# Fitting a minibinder to a bacterial SET domain

This site on a bacterial SET domain-containing protein poses a mixed chemical problem: aromatic rings lie among acidic side chains and exposed backbone. A binder must cover the rings while offering partners to the polar groups around them. Our starting point is a helical minibinder of 91 residues. Every structure and binding outcome here comes from a model, not a measurement.

Target: MDHPLVYVKESVIHGKGLFAKQTIKAGAIIGEIAGKPAADDGPYVLWLDEDSRLAIEVQNVFKYINHNPEPNACYYDDLTVVALRDIEKDEEITHHYGECWDE

Starting binder: SVEALRRRIVGRFLANPGAVEEIIKELKAEIKAVHERLRAQPPSPENDGGFPGHFAFANMPKLLEKLRNSTDPAKQLRYIERVFEILARLQ

Structure prediction before any mutation:
């Protein structure tokens, strides 16, 4: 998988992770989570609407984004991934899973 | 076990649908426990090198939010059961 701003390698968190190819400034768009419509659940299936069962099977590099309780990135409902703070070259890019991890 | 917890939680909900916040706290604890168990396992090629379950751990919090915000007990029960369906696949 090729991307202008990020790359995949082994993570100290677990398994593979997503890393910055270069400095990414706070507020910058890192990229977009993308894939194909999903009919079934799976590890890379991200739900867009829980009631309508609208889901995407993520197929680009963002499938490897790991969770961190203090993340440096987030994604919005339009699947745009944005830096929450400055991210240094070779720093792992992480997001937050949500409510369960707010403690 | 996950099935024992499922029976207890579903039973509690059916007996008292108003116990949603207590049920959410217990579901959060189980989700975190499963996540920590999977995080402690060595990486496996079977998951294409990614974290086992991965976005399931982002999807389940969305179900808990729906559970909290719904006023329809049938929908609330469905959200609870969907959390347990996911947890069961992660065993």
């Amino acid at each position: 998988m090729d991307h202008p701003l990020v790359y995949v390698k082994e993570s100290v968190i677990h398994g593979k992770g997503l890393f910055a190819k270069q400095t990414i400034k706070a507020g910058a768009i890192i990229g977009e989570i993308a894939g194909k419509p999903a009919a079934d659940d799976g590890p890379y299936v991200l739900w867009l609407d829980e009631d309508s069962r609208l889901a995407i099977e993520v197929q680009n590099v963002f499938k490897y984004i790991n969770h961190n309780p203090e993340p440096n990135a987030c994604y919005y409902d339009d699947l745009t991934v944005v830096a929450l703070r400055d991210i240094e070259k070779d720093e792992e890019i992480t997001h937050h899973y949500g409510e369960c991890w707010d403690e | 076990s996950v099935e024992a917890l499922r029976r207890r939680i579903v039973g509690r909900f059916l007996a008292n649908p108003g116990a949603v916040e207590e049920i959410i706290k217990e579901l959060k604890a189980e989700i975190k426990a499963v996540h920590e168990r999977l995080r402690a396992q060595p990486p496996s090629p079977e998951n294409d090198g990614g974290f086992p379950g991965h976005f399931a751990f982002a999807n389940m919090p969305k179900l808990l939010e729906k559970l909290r915000n719904s006023t329809d007990p049938a929908k609330q029960l469905r959200y609870i059961e969907r959390v347990f369906e996911i947890l069961a696949r992660l065993q």

Each variant applies one or two swaps, always in the binder, to the best design so far.

## The third helix

Problem: Do P61E and K66Y weaken the interaction with the target?

Solution: No, the predicted interaction is essentially unaffected. P61 rests on target C100 and W101, whereas E61 lies against Y97, G98 and C100 and hydrogen-bonds to the backbone of E99 and C100. Y66 gives up lysine's salt bridge to target D51 and leans on E50. Gains and losses may cancel, and neither swap is kept.

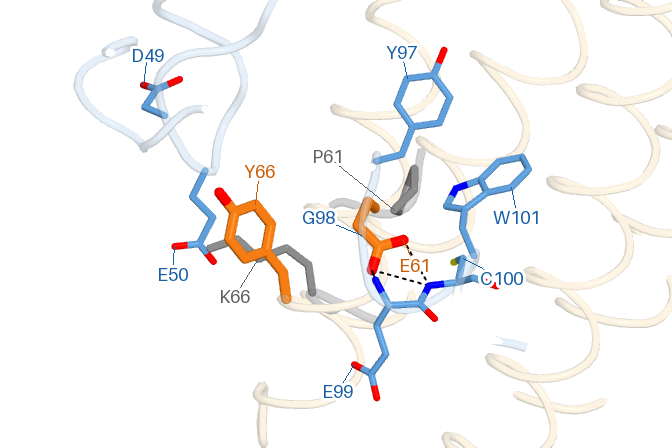
P61E and K66Y near target E50, Y97 and C100, with old side chains gray, new ones orange and target residues blue. In every panel, a dashed line is a polar contact in that particular model; the text goes by what most predictions agree on, which may be fewer bonds.

Problem: Are A56Q and A58V bad news for binding?

Solution: No, good news: predicted binding rises. A56 only grazes target P43, but Q56 hydrogen-bonds to D41 and the backbone of G42. V58 keeps alanine's contact with target Y97 and adds L46. Each larger side chain seems to suit its surroundings, one polar and one greasy, though their contributions cannot be separated. Both carry forward.

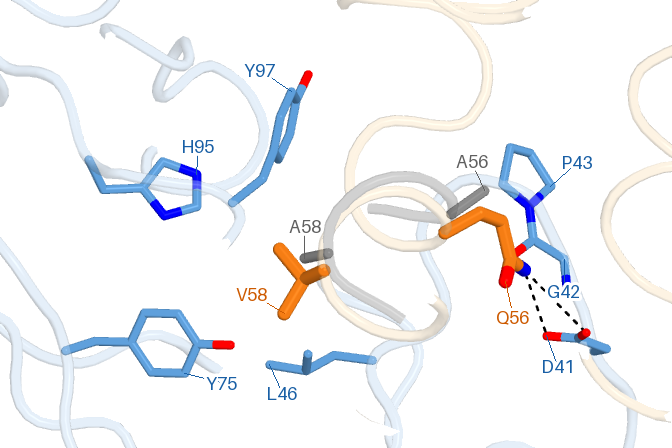
A56Q and A58V with target D41, G42, L46 and Y97.

Problem: Is the K66Y variant a better binder than the best design so far?

Solution: No, they are predicted to be on par. Made alone, this swap again exchanges the salt bridge to target D51 for contact with E50, suggesting that the charge pair is replaceable. K66 stays.

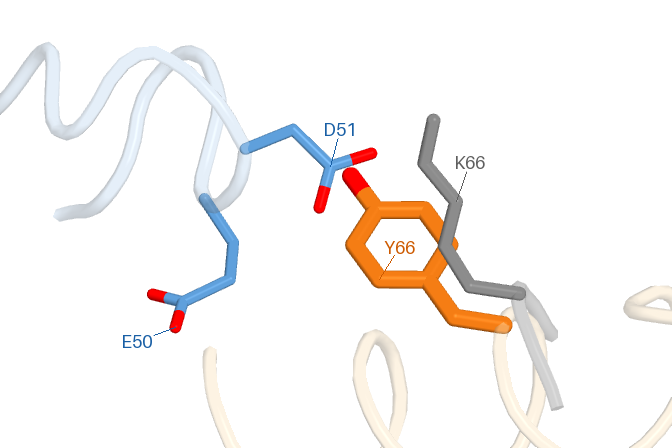
K66Y beside target E50 and D51.

## The second helix and the long loop

Problem: Does R39E weaken the interaction?

Solution: No, the modelled interaction is about the same. Arginine and glutamate both merely brush target I13 and H14, which may be why reversing the charge matters so little. R39 stays.

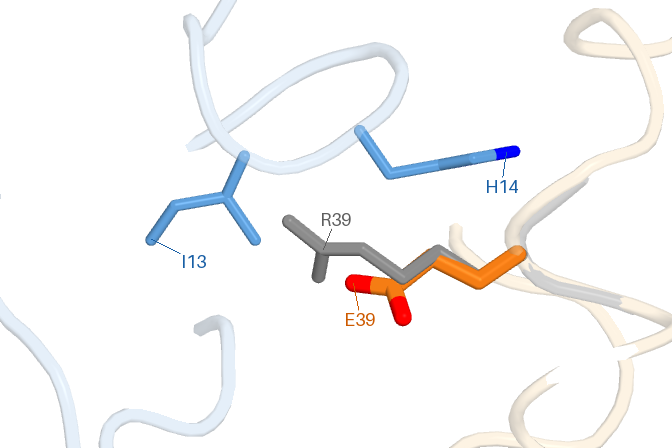
R39E near target I13 and H14.

Problem: Do I31H and F51Y spell trouble for binding?

Solution: Yes, predicted binding suffers badly, and both are dropped. I31 sits against target W101, while F51 touches H14 and hydrogen-bonds to Y44 through its own backbone. The variant has no reliable modelled pose, so its contacts are unknown. Both swaps add polarity to nonpolar side chains, and either could disturb the packing.

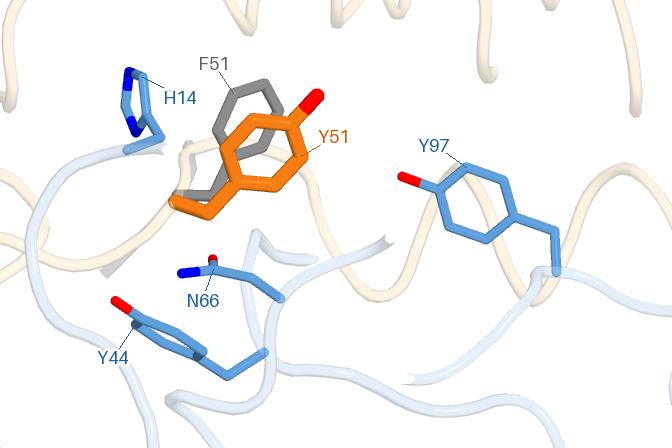
F51Y with target H14, Y44, N66 and Y97.

Problem: Does the variant with D48L and E65I outdo the best design so far?

Solution: No, it is predicted to be a poorer binder and is set aside. D48 forms a salt bridge with target K63 and a backbone hydrogen bond to Y64. L48 makes neither, only skimming K16 and Y64. Position 65 hardly reaches target E99 before or after, so the lost aspartate is the likelier cause.

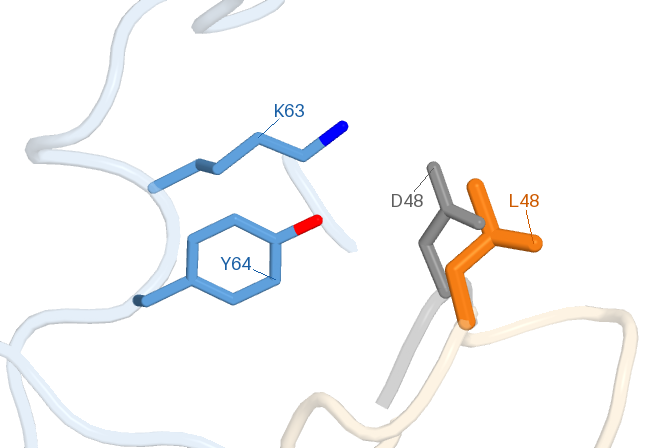
D48L beside target K63 and Y64.

Problem: Does D48H loosen the interaction?

Solution: Yes, it weakens the predicted interaction. H48 retains the backbone hydrogen bond to target Y64 but loses the salt bridge to K63. With leucine and histidine both lacking that bridge, a negative charge appears to suit this spot beside the target's lysines. D48 stays.

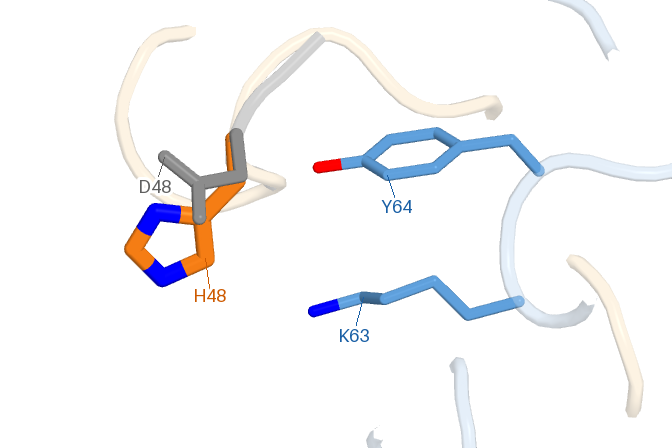
D48H beside target K63 and Y64.

## The third helix and the loop leading into it

Problem: Are L64K and R68Y bad news for binding?

Solution: Yes, predicted binding falls steeply, and neither is kept. L64 has only a glancing contact with target C100, while R68 forms a salt bridge with E99. No dependable pose emerges for the variant. Losing that bridge could matter, as could putting a charge where leucine may support the binder's fold.

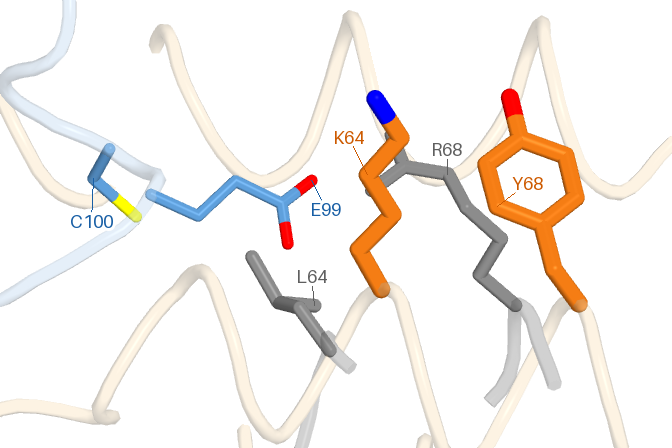
L64K and R68Y, laid onto the earlier design's pose, near target E99 and C100.

Problem: Do G49A and L63Q make a better binder?

Solution: No, they make a far poorer one in the model and are discarded. G49 shares a backbone hydrogen bond with target K16, whereas A49 contacts Y44 instead. L63 covers target W47 and E50, but Q63 touches only E50. The loop may need glycine's flexibility, the tryptophan may need a nonpolar neighbor, or both.

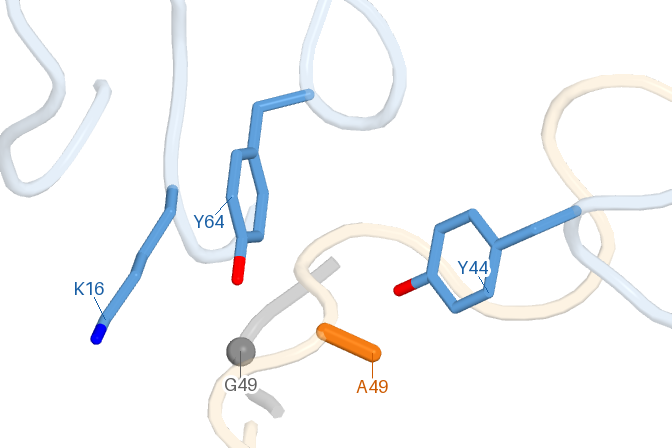
G49A among target K16, Y44 and Y64.

Problem: Do P52S and F57L weaken the interaction?

Solution: Yes, the predicted interaction is much weaker, so both are left behind. P52 lightly touches target H14 and Y44, and S52 finds no lasting partner. L57 still meets target Y97 and W101, as F57 does. These contacts explain little, though proline's rigidity or phenylalanine's broad ring may be missed.

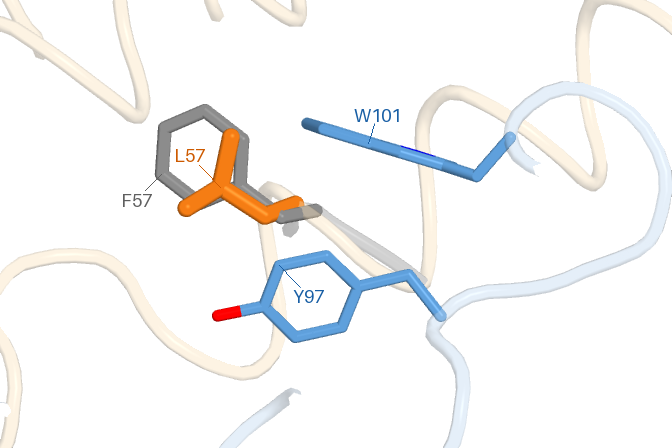
F57L against target Y97 and W101.

## The fourth helix and its neighbors

Problem: Do R82H and E85K hurt binding?

Solution: No, predicted binding improves. R82 lies on target W47 and hydrogen-bonds to the backbone of E50, but sits close to the like-charged R53. H82 keeps the W47 contact and hydrogen-bonds to D41 and E50. Position 85 trades a salt bridge with target R53 for one with D40. Together, the swaps appear to fit this acidic patch while easing repulsion. Both carry forward.

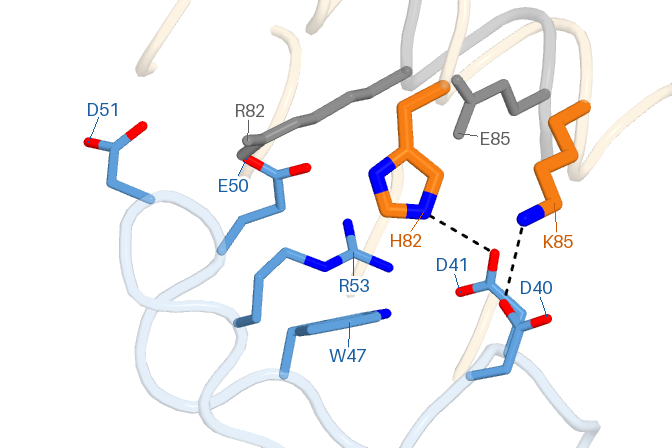
R82H and E85K with target D40, D41, W47, E50 and R53.

Problem: Is the variant with V58I and H82R better than the best design so far?

Solution: No, it is predicted to bind less well and is not kept. I58 adds target Y75 and H95 to valine's contacts with L46 and Y97. Restoring R82 forfeits the hydrogen bond to target D41, although W47 and the backbone of E50 remain engaged. The cause could be that loss or crowding by isoleucine; touching more residues is no guarantee of a better fit.

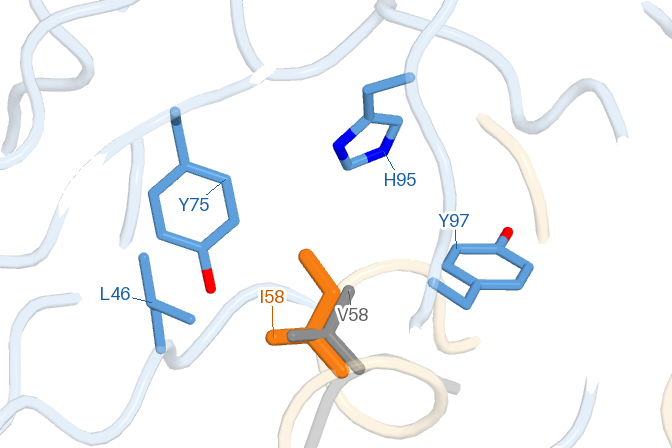
V58I among target L46, Y75, H95 and Y97.

Problem: Does L64A weaken the interaction?

Solution: Yes, the predicted interaction weakens sharply, with no trustworthy pose. The slight contact between L64 and target C100 hardly explains this. Since the variant containing L64K also fares badly, leucine may help hold the binder's helices together. L64 stays.

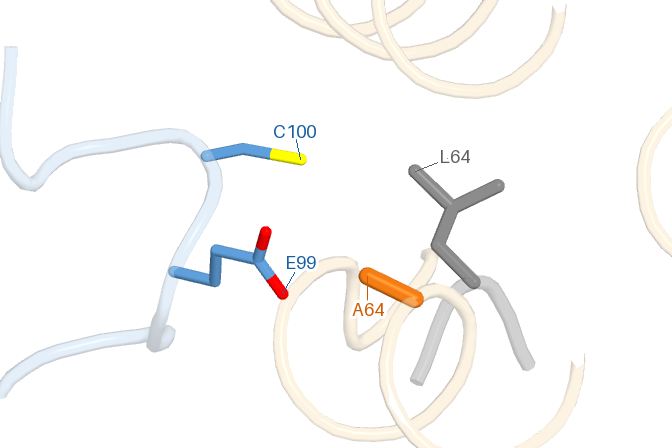
L64A, laid onto the earlier design's pose, near target E99 and C100.

Problem: Are L38T and H82Y bad news for binding?

Solution: Yes, predicted binding suffers greatly, and both are rejected. L38 scarcely meets target H14, while H82 hydrogen-bonds to D41 and E50 and rests on W47. The model cannot place this variant with confidence. Tyrosine may be too large for histidine's niche, or threonine may undermine the binder's own packing.

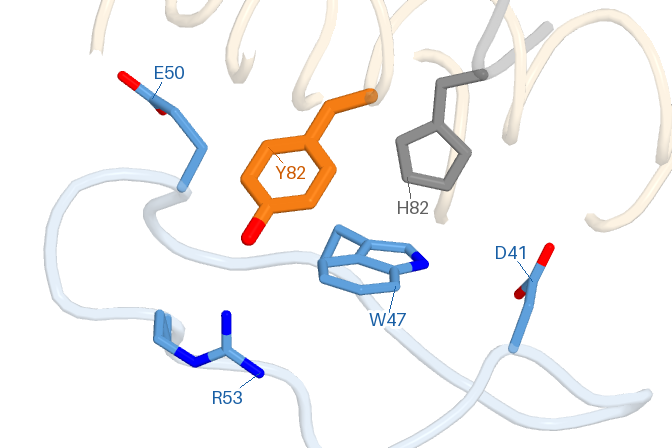
H82Y with target D41, W47, E50 and R53.

## Around the target's tyrosines

Problem: Does P61M give a better binder than the best design so far?

Solution: Yes, it is the better binder by prediction, and the swap carries forward. In this design P61 touches target C100, whereas M61 spreads across Y97, G98, C100 and W101. A long, flexible, nonpolar side chain seems well matched to these rings. Glutamate, tried here earlier alongside K66Y, reaches much of this patch without a gain, perhaps because it brings a charge.

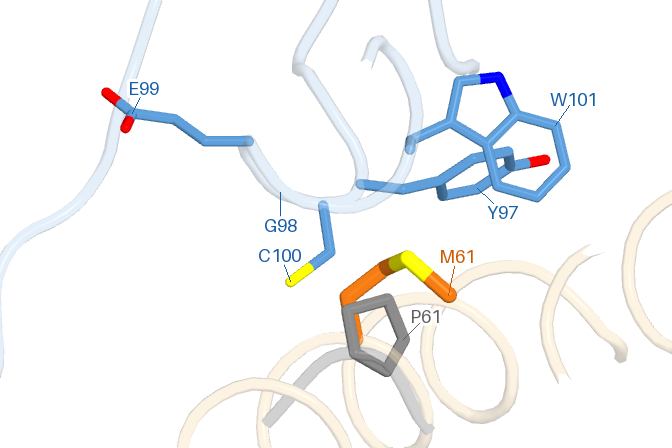
P61M against target Y97, G98, C100 and W101.

Problem: Do N47E and H54N weaken the interaction?

Solution: No, the predicted interaction is essentially unchanged. E47 preserves asparagine's backbone hydrogen bond to target Y44 and adds contact with P43. N54 gives up histidine's packing against target I65, N66, H67 and Y97, but keeps the hydrogen bond to the backbone of I65 and adds one to H95. Polar bonding may offset the lost packing. Neither swap is kept.

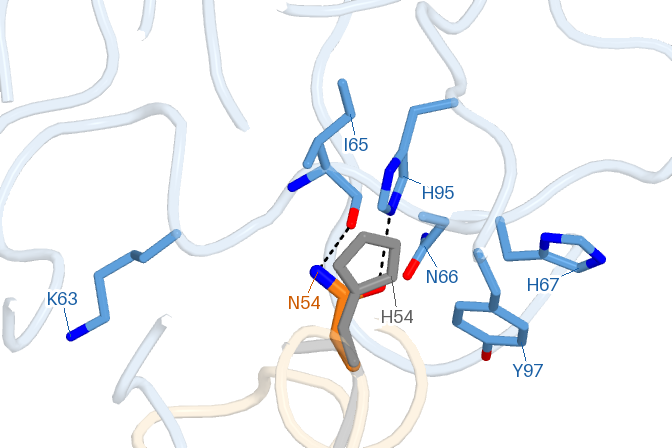
H54N with target I65, N66, H67, H95 and Y97.

## The whole interface

The best design overall carries A56Q, A58V, P61M, R82H and E85K. It is predicted to bind far better than the starting design, with a confidently modelled interface.

Final binder: SVEALRRRIVGRFLANPGAVEEIIKELKAEIKAVHERLRAQPPSPENDGGFPGHFQFVNMMKLLEKLRNSTDPAKQLRYIEHVFKILARLQ

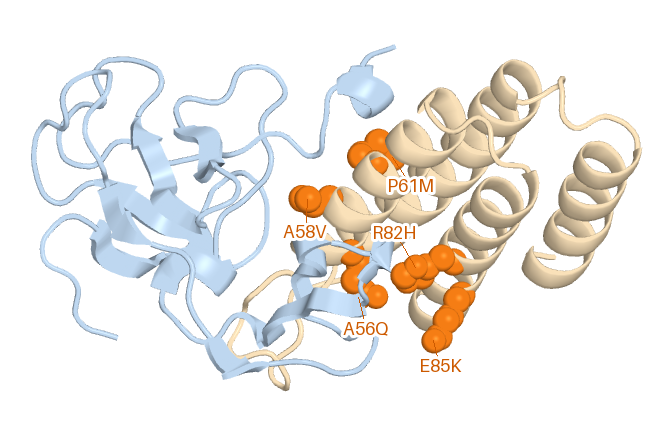
The final complex, with the target pale blue, the binder pale orange and side chains that differ from the start shown as orange spheres.

The predictions favor nonpolar cover for the target's aromatic patch. Binder F57 and M61 lie on Y97 and W101, with V58 also against Y97, while F55 covers Y44, L46 and V58 of the target. Methionine at 61 is the one gain traced to a single swap.

Around that patch, the predictions favor matched polar groups: an acid at binder position 48 near target K16 and K63, H82 with K85 facing target D40, D41 and E50, and Q56, which arrives together with V58, near target G42. Binder N59 hydrogen-bonds to the backbone of target V45 and W47, though it is never varied. Positions 39 and 66 tolerate the swaps tried, as do 47 and 54 when changed together.

The predictions argue against removing the charge at binder position 48 or shrinking L64, however little it touches the target. They also urge caution with I31, L38, G49, F51, P52, F57, L63 and R68, and with larger residues at 58 and 82, although these are changed only in pairs and none can be blamed alone.